Side-chain substitutions in a nanobody against a DUF3791 domain-containing protein

The target is a DUF3791 domain-containing protein from Bacillota, with the sequence: MSEQKKKIGFTVACVNEFAQQHNLSIQESFRYLFQFKGIAFIKENYEVEHTLDFGTIVEDLGILCRKNGGVL

The starting nanobody, numbered sequentially along the chain and not by an antibody scheme, is: QVQLQESGGGLVQAGGSLRLSCTTSGFTSSIAQGSWFRQAPGEEREFVGAIYLDDGEKYYADSVKGRFTISRDNAKNTFYLQMNSLKTEDTAVYYCAANAIRRGSSGRNRLIFYWGQGTQVTVSS

Predicted starting complex, target first:
Amino acid sequence: MSEQKKKIGFTVACVNEFAQQHNLSIQESFRYLFQFKGIAFIKENYEVEHTLDFGTIVEDLGILCRKNGGVL
Amino acid sequence: QVQLQESGGGLVQAGGSLRLSCTTSGFTSSIAQGSWFRQAPGEEREFVGAIYLDDGEKYYADSVKGRFTISRDNAKNTFYLQMNSLKTEDTAVYYCAANAIRRGSSGRNRLIFYWGQGTQVTVSS
Repeated sequence: MSEQKKKIGFTVACVNEFAQQHNLSIQESFRYLFQFKGIAFIKENYEVEHTLDFGTIVEDLGILCRKNGGVL
Repeated sequence: QVQLQESGGGLVQAGGSLRLSCTTSGFTSSIAQGSWFRQAPGEEREFVGAIYLDDGEKYYADSVKGRFTISRDNAKNTFYLQMNSLKTEDTAVYYCAANAIRRGSSGRNRLIFYWGQGTQVTVSS
């Protein structure tokens, strides 16, 4: 699988897990993560983040988004 | 119903100070977070800082750390942005924003982000 396909698949998984943990629809989760730089974080930090469990990833995303104006 | 109104913008010399105010009204649900963003001509809207009402934590963009301070006056339903040591690069329209979390009819959370109309800050050299 190409590196780009691996990164896309990981991003989708992060959006789904974030939605589940925050009781959001998938669409709301994506919009939030996109708006508050969560999607960019996932792409820029793929090498580290894809090795972690999703609980840790969602926590990292929460902290990152709050530093950029997110409420969660 | 829900409204955010900025005030305090204007023209100031580099090295000077301004205090922006954001008065909130019409909220039927709890505000979880108040924040400030800015947008210079031809640029994307940039995060400036936020205050979280649950724990009082404050976050700032690297470009303003040490110069800008966010505070809140609960009695006046107002957020403030104190801007010190202003630089020409701080010239922008400043927007206040507030976030609320509301449970929708589906039982899922809805994230609601309210924006003010913006106030111009111009820093001259």

All structures and outcomes described here are computed predictions, and none has been tested by experiment.

Against the starting design, which serves as the current lead, L111H is predicted to leave the nanobody a poorer binder. L111 lies in CDR3 and rests against L24, Y32 and L72 of the target. With histidine in its place, the complex can no longer be modelled with confidence. A polar imidazole is probably ill suited to a patch made of leucines and an aromatic ring.

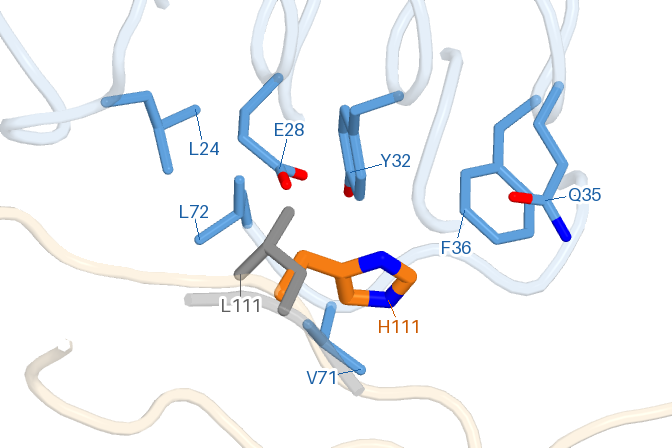
L111H is shown with the old side chain in gray, the new one in orange and target residues, including L24, Y32 and L72, in blue. Here and below, any dashes link polar atoms that lie close in one sampled model; only those that persist from model to model count as bonds in the text.

After G107M, the predicted affinity for the target is lower. The backbone of this CDR3 glycine forms a hydrogen bond with target N23, whereas the mutant has no reliable placement on the target. Glycine can adopt backbone angles that are costly for other residues, so the loop may need that freedom to present its backbone to N23.

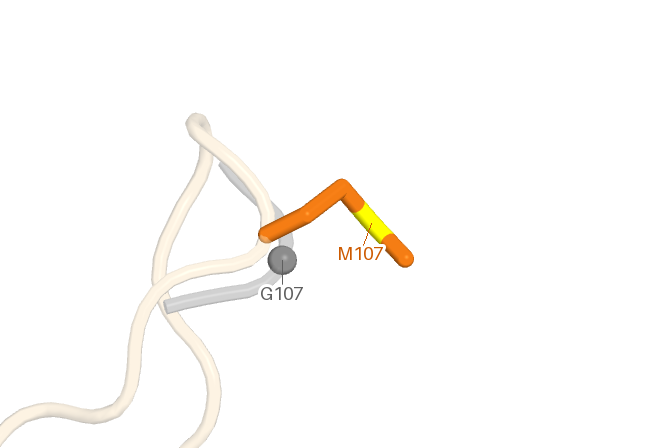
G107M is shown in close-up, with no target residue near enough to be drawn.

Mutant 3, Y59W: predicted binding holds about steady versus the current lead. In CDR2, Y59 lies against target R66 and K67, while the tryptophan retains only the K67 contact. Either aromatic ring seems able to cover the aliphatic part of the lysine, and the larger one offers no evident advantage. Y59 is retained.

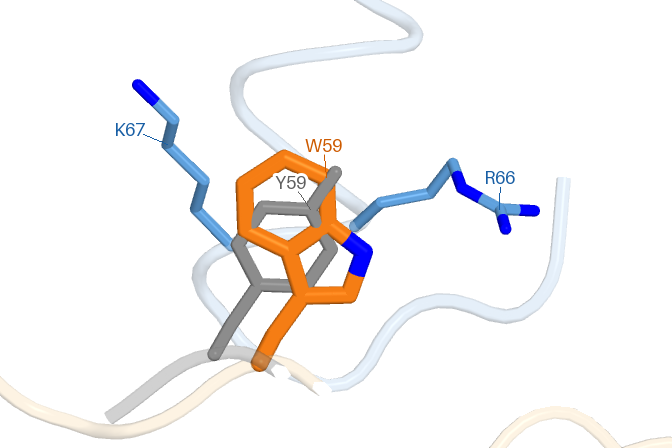
Y59W is shown beside target R66 and K67.

Against the current lead, N109S is predicted to give a poorer binder. N109, in CDR3, hydrogen-bonds to the backbone of target H22, and its own backbone pairs with that of target N23. The serine mutant yields no dependable model of the complex. Its shorter side chain may fail to reach H22 or may support the local loop shape less well.

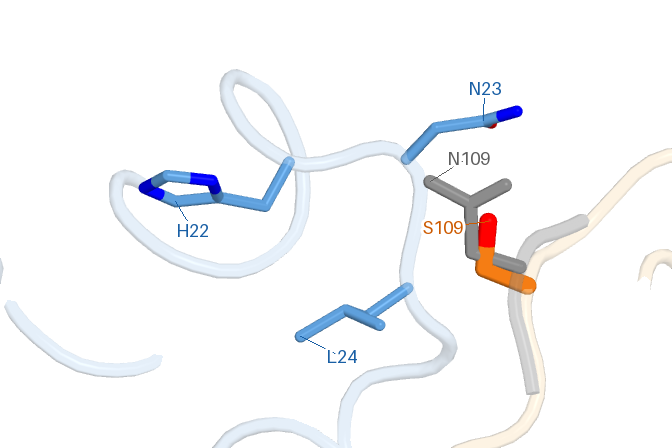
N109S is shown with target H22, N23 and L24.

After R108L, the predicted affinity is about the same. This CDR3 arginine touches target S25, and leucine extends the contact to N23 and L24. Elsewhere, nanobody N99 loses its hydrogen bond to the backbone of target G69. These changes may offset one another, or both may matter little. The positive charge appears dispensable, but the substitution is not carried forward.

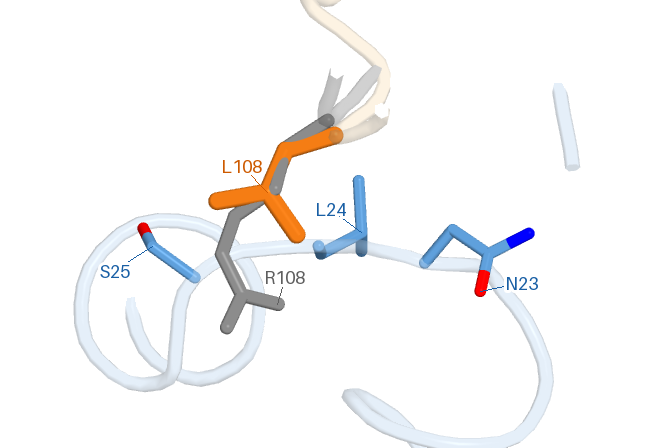
R108L is shown alongside target N23, L24 and S25.

Mutant 6, I101Y: predicted binding deteriorates versus the current lead. I101 of CDR3 makes a nonpolar contact with target V71, and the tyrosine mutant cannot be positioned with any certainty. Nanobody Q33 and N99 also gather around this valine, so there may be too little room for a long, rigid aromatic side chain.

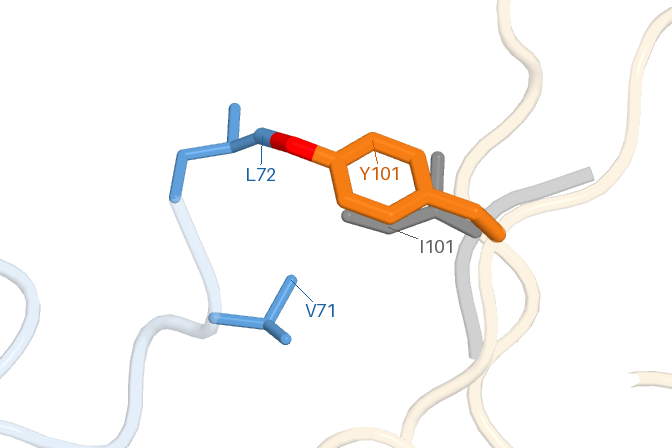
I101Y is shown next to target V71 and L72.

Against the current lead, Q33T, Y52G and N109T together are predicted to leave the nanobody a far poorer binder. In the lead, Q33 of CDR1 hydrogen-bonds to the backbone of target G69 and touches V71. Y52 of CDR2 bonds to the backbone of target R66 and G70 and lies against both, as well as V71, while N109 holds target H22 and N23. No credible complex emerges for the mutant. Removing the tyrosine side chain is a plausible cause, since it supplies both packing and hydrogen bonds, but the three effects cannot be separated.

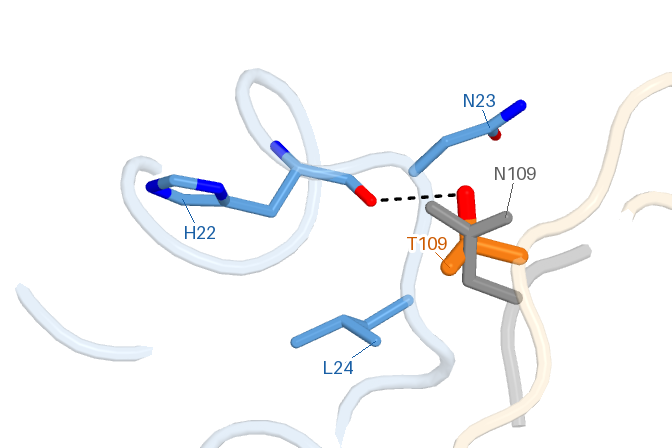
N109T, one of the three substitutions, is shown with target H22, N23 and L24.

After A32Y, the predicted affinity is much lower. A32, in CDR1, only grazes target V71, and the bound arrangement of the mutant is uncertain. So marginal a contact does not explain so large a loss. The tyrosine may crowd the neighbouring loops or obstruct the approach of the target.

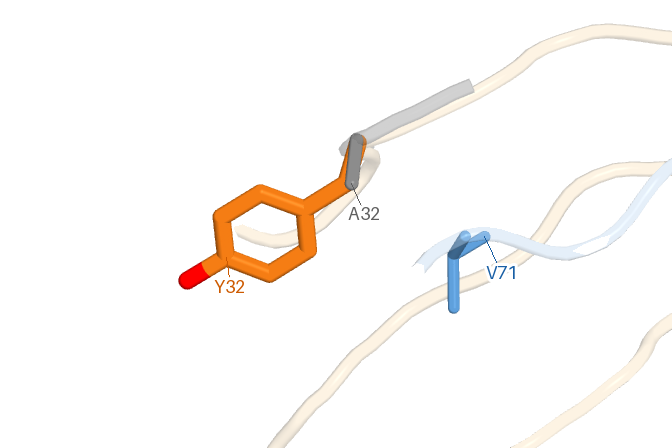
A32Y is shown near target V71.

Mutant 9, G107L: predicted binding weakens versus the current lead. As with methionine, a complex in which the glycine backbone bonds to target N23 gives way to one that cannot be reliably modelled. That both a branched and an unbranched side chain fare poorly supports a conformational role for glycine, although a simple intolerance of bulk would also fit.

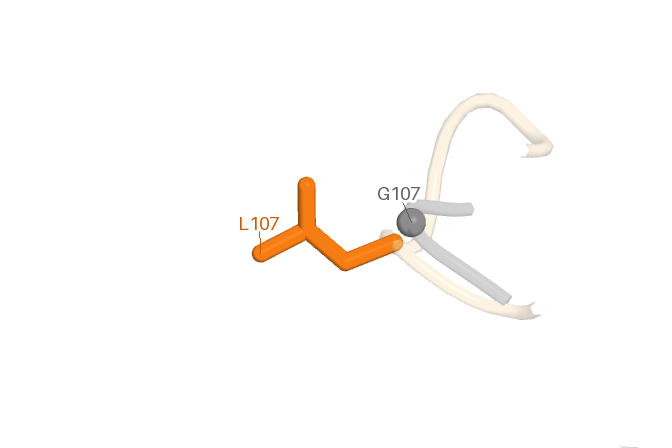
G107L is shown without target residues, none being close enough to draw.

Against the current lead, F113Y is predicted to make the nanobody a far better binder. Both rings sit against target F36 from this CDR3 position, and the added hydroxyl makes no evident hydrogen bond to the target. The differences lie elsewhere: nanobody I101 gains contact with target L72, and nanobody L111 with target V71, while the bond from N99 to the target G69 backbone is lost. CDR3 may settle more snugly on the nonpolar surface, though the contact at position 113 itself does not explain the gain. This mutant becomes the current lead.

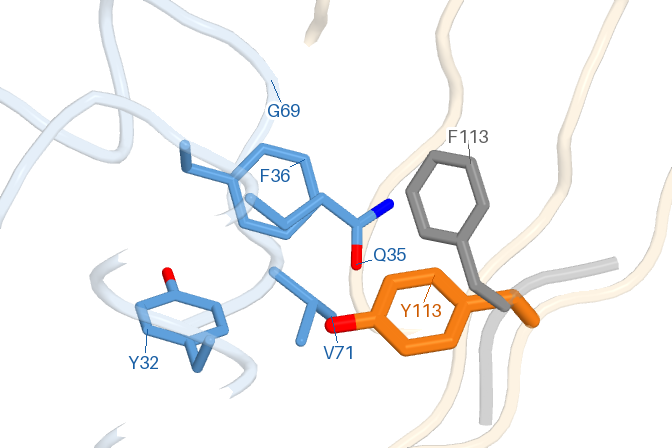
F113Y is shown among target Y32, Q35, F36, G69 and V71.

After Q33S, Y52N and I101N are introduced together, the predicted affinity is much lower. In the lead, Q33 and Y52 bond to the target backbone between R66 and G70, and I101 covers target V71 and L72. The mutant has no well-defined binding mode. The likelier causes are the loss of the aromatic ring at 52 and the arrival of a polar amide at 101 beside nonpolar residues, but neither is tested alone.

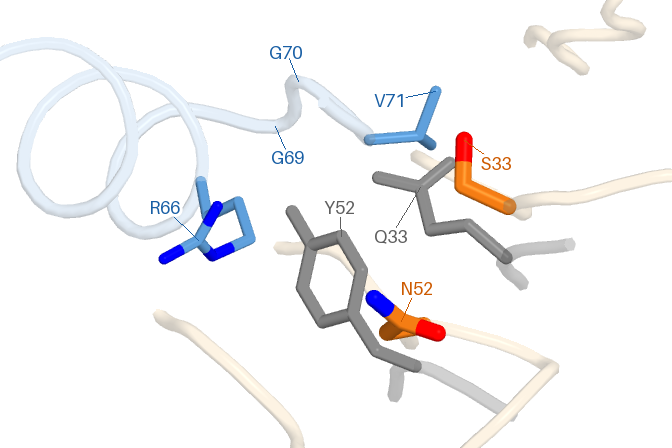
Y52N and Q33S are shown with target R66, G69, G70 and V71.

Mutant 12, D54N with N109L and Y113Q: predicted binding improves over the current lead. In CDR2, D54 forms a salt bridge with target R66; N54 has no stable target contact in this model, and nanobody E57 pairs with the arginine instead. L109 gives up the bond to target H22 and the packing against N23, but keeps the backbone pairing with N23. Q113 exchanges the ring contact with target F36 for a hydrogen bond to target Q35. Nanobody I101 also loses touch with target L72, and L111 no longer lies against target E28 and V71. The new polar interactions may outweigh the lost packing, although this mutant alone cannot apportion the credit. All three substitutions are carried forward.

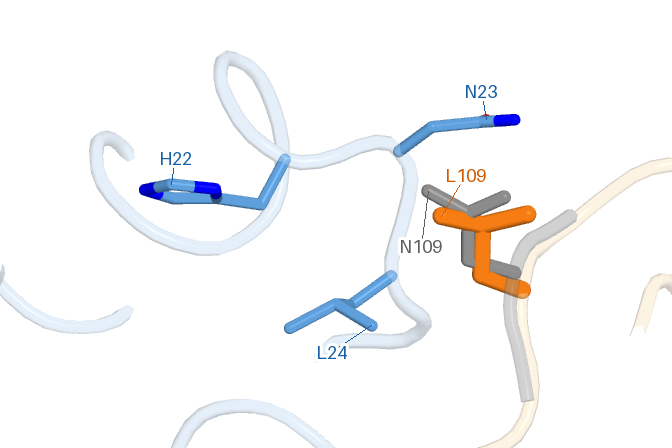
N109L, one of the three substitutions, is shown beside target H22, N23 and L24.

Against this new lead, Q113Y is predicted to leave the nanobody a far poorer binder. The tyrosine returns to target F36 and nanobody L111 regains target V71, but the hydrogen bond to target Q35 disappears. This reversion isolates position 113: alongside N54 and L109, glutamine is strongly preferred, probably because its amide can pair with that of Q35. Whether D54N and N109L help at all remains open. Q113 is retained.

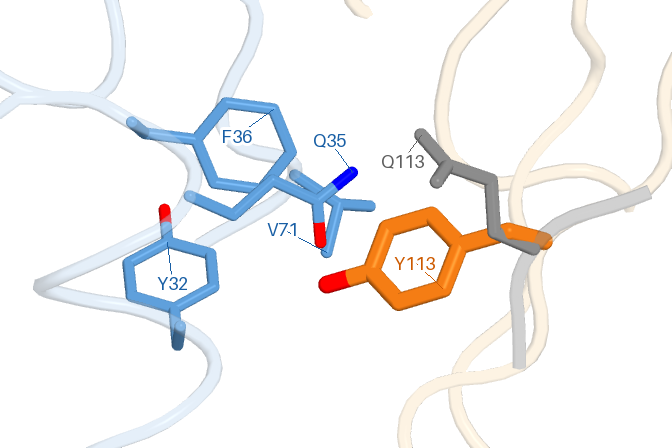
Q113Y is shown with target Y32, Q35, F36 and V71.

After Q33S, the predicted affinity is essentially the same. Serine loses the glutamine's hydrogen bond to the backbone of target G69 and only brushes V71. These contacts therefore seem to contribute little, which points towards Y52N or I101N as the source of the loss in mutant 11, albeit in a different background. The lead keeps Q33.

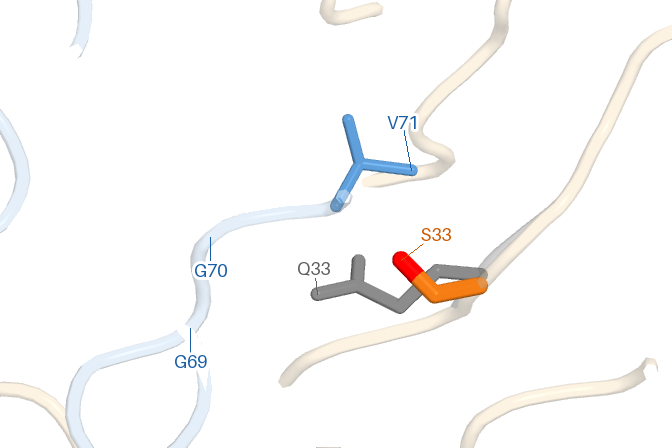
Q33S is shown near target G69, G70 and V71.

Mutant 15, N99G: predicted binding improves over the current lead. N99 of CDR3 rests against target V71 in the lead, without the bond to G69 that it makes in the starting design, and glycine scarcely reaches the valine. The contacts do not account for the improvement. Removing the side chain may ease crowding, avoid burying an unpaired amide or let the loop relax. N99G is carried forward.

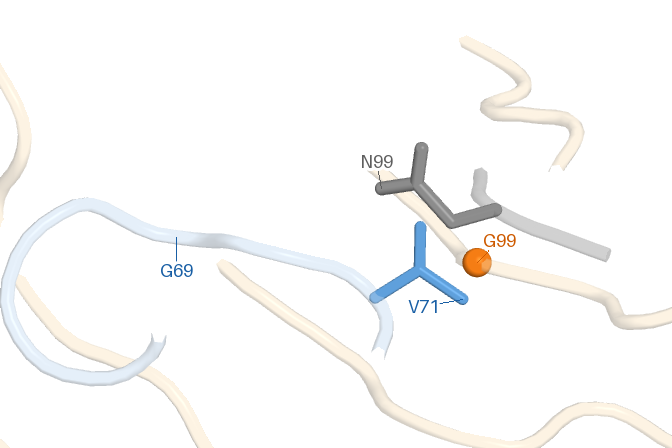
N99G is shown beside target G69 and V71.

Against the lead that now carries G99, Q33S is predicted to leave binding roughly unchanged. Here Q33 bonds to the backbone of both G69 and G70 of the target and touches V71. Serine keeps only the V71 contact, while nanobody Q113 gains contact with target F36. The glutamine's hydrogen bonds again appear dispensable, and the lead stays as it is.

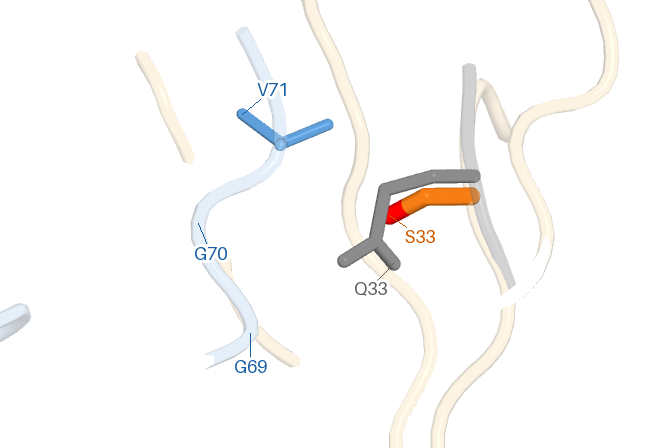
Q33S is shown in close-up with target G69, G70 and V71.

The best design overall is mutant 15, which differs from the start by D54N, N99G, N109L and F113Q. It is predicted to bind far better than the starting nanobody, and its interface is modelled with confidence. In the final model, target R66 is engaged by a hydrogen bond with nanobody N54 and a salt bridge with D55, and the backbone of L111 bonds to target E28.

Its sequence is: QVQLQESGGGLVQAGGSLRLSCTTSGFTSSIAQGSWFRQAPGEEREFVGAIYLNDGEKYYADSVKGRFTISRDNAKNTFYLQMNSLKTEDTAVYYCAAGAIRRGSSGRLRLIQYWGQGTQVTVSS

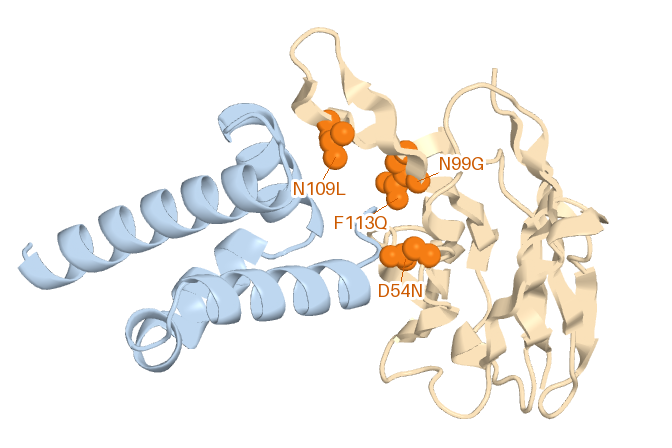
The final complex is shown with the target in pale blue, the nanobody in pale orange and the side chains that differ from the start as orange spheres.

Taken together, the predictions favor a binder that holds the target's C-terminal stretch, R66 to L72, while laying CDR3 along target N23 to S25 and the helix bearing Y32 and Q35. The nonpolar surface formed by target L24, Y32, V71 and L72 appears to suit aliphatic side chains, with isoleucine at nanobody position 101 and leucine at 111. Tyrosine at 52 supplies packing and hydrogen bonds to the target backbone, although its importance is inferred only from combined substitutions. Framework F47, which is never varied, covers target K67 to G69, and either tyrosine or tryptophan serves at 59. Target R66 finds an acidic partner at nanobody position 54, 55 or 57, depending on the model.

Within CDR3, the predictions also favor glycine at 99 and 107 and, in the presence of N54 and L109, a hydrogen-bonding glutamine over tyrosine at 113. At 109, asparagine and leucine both preserve the backbone pairing with target N23, whereas serine is disfavored. Positions 33 and 108 are more permissive, accepting serine and leucine respectively. The changes to avoid are a bulky aromatic ring at 32 or 101, a large side chain at 107, a polar ring at 111 and, probably, the loss of tyrosine at 52.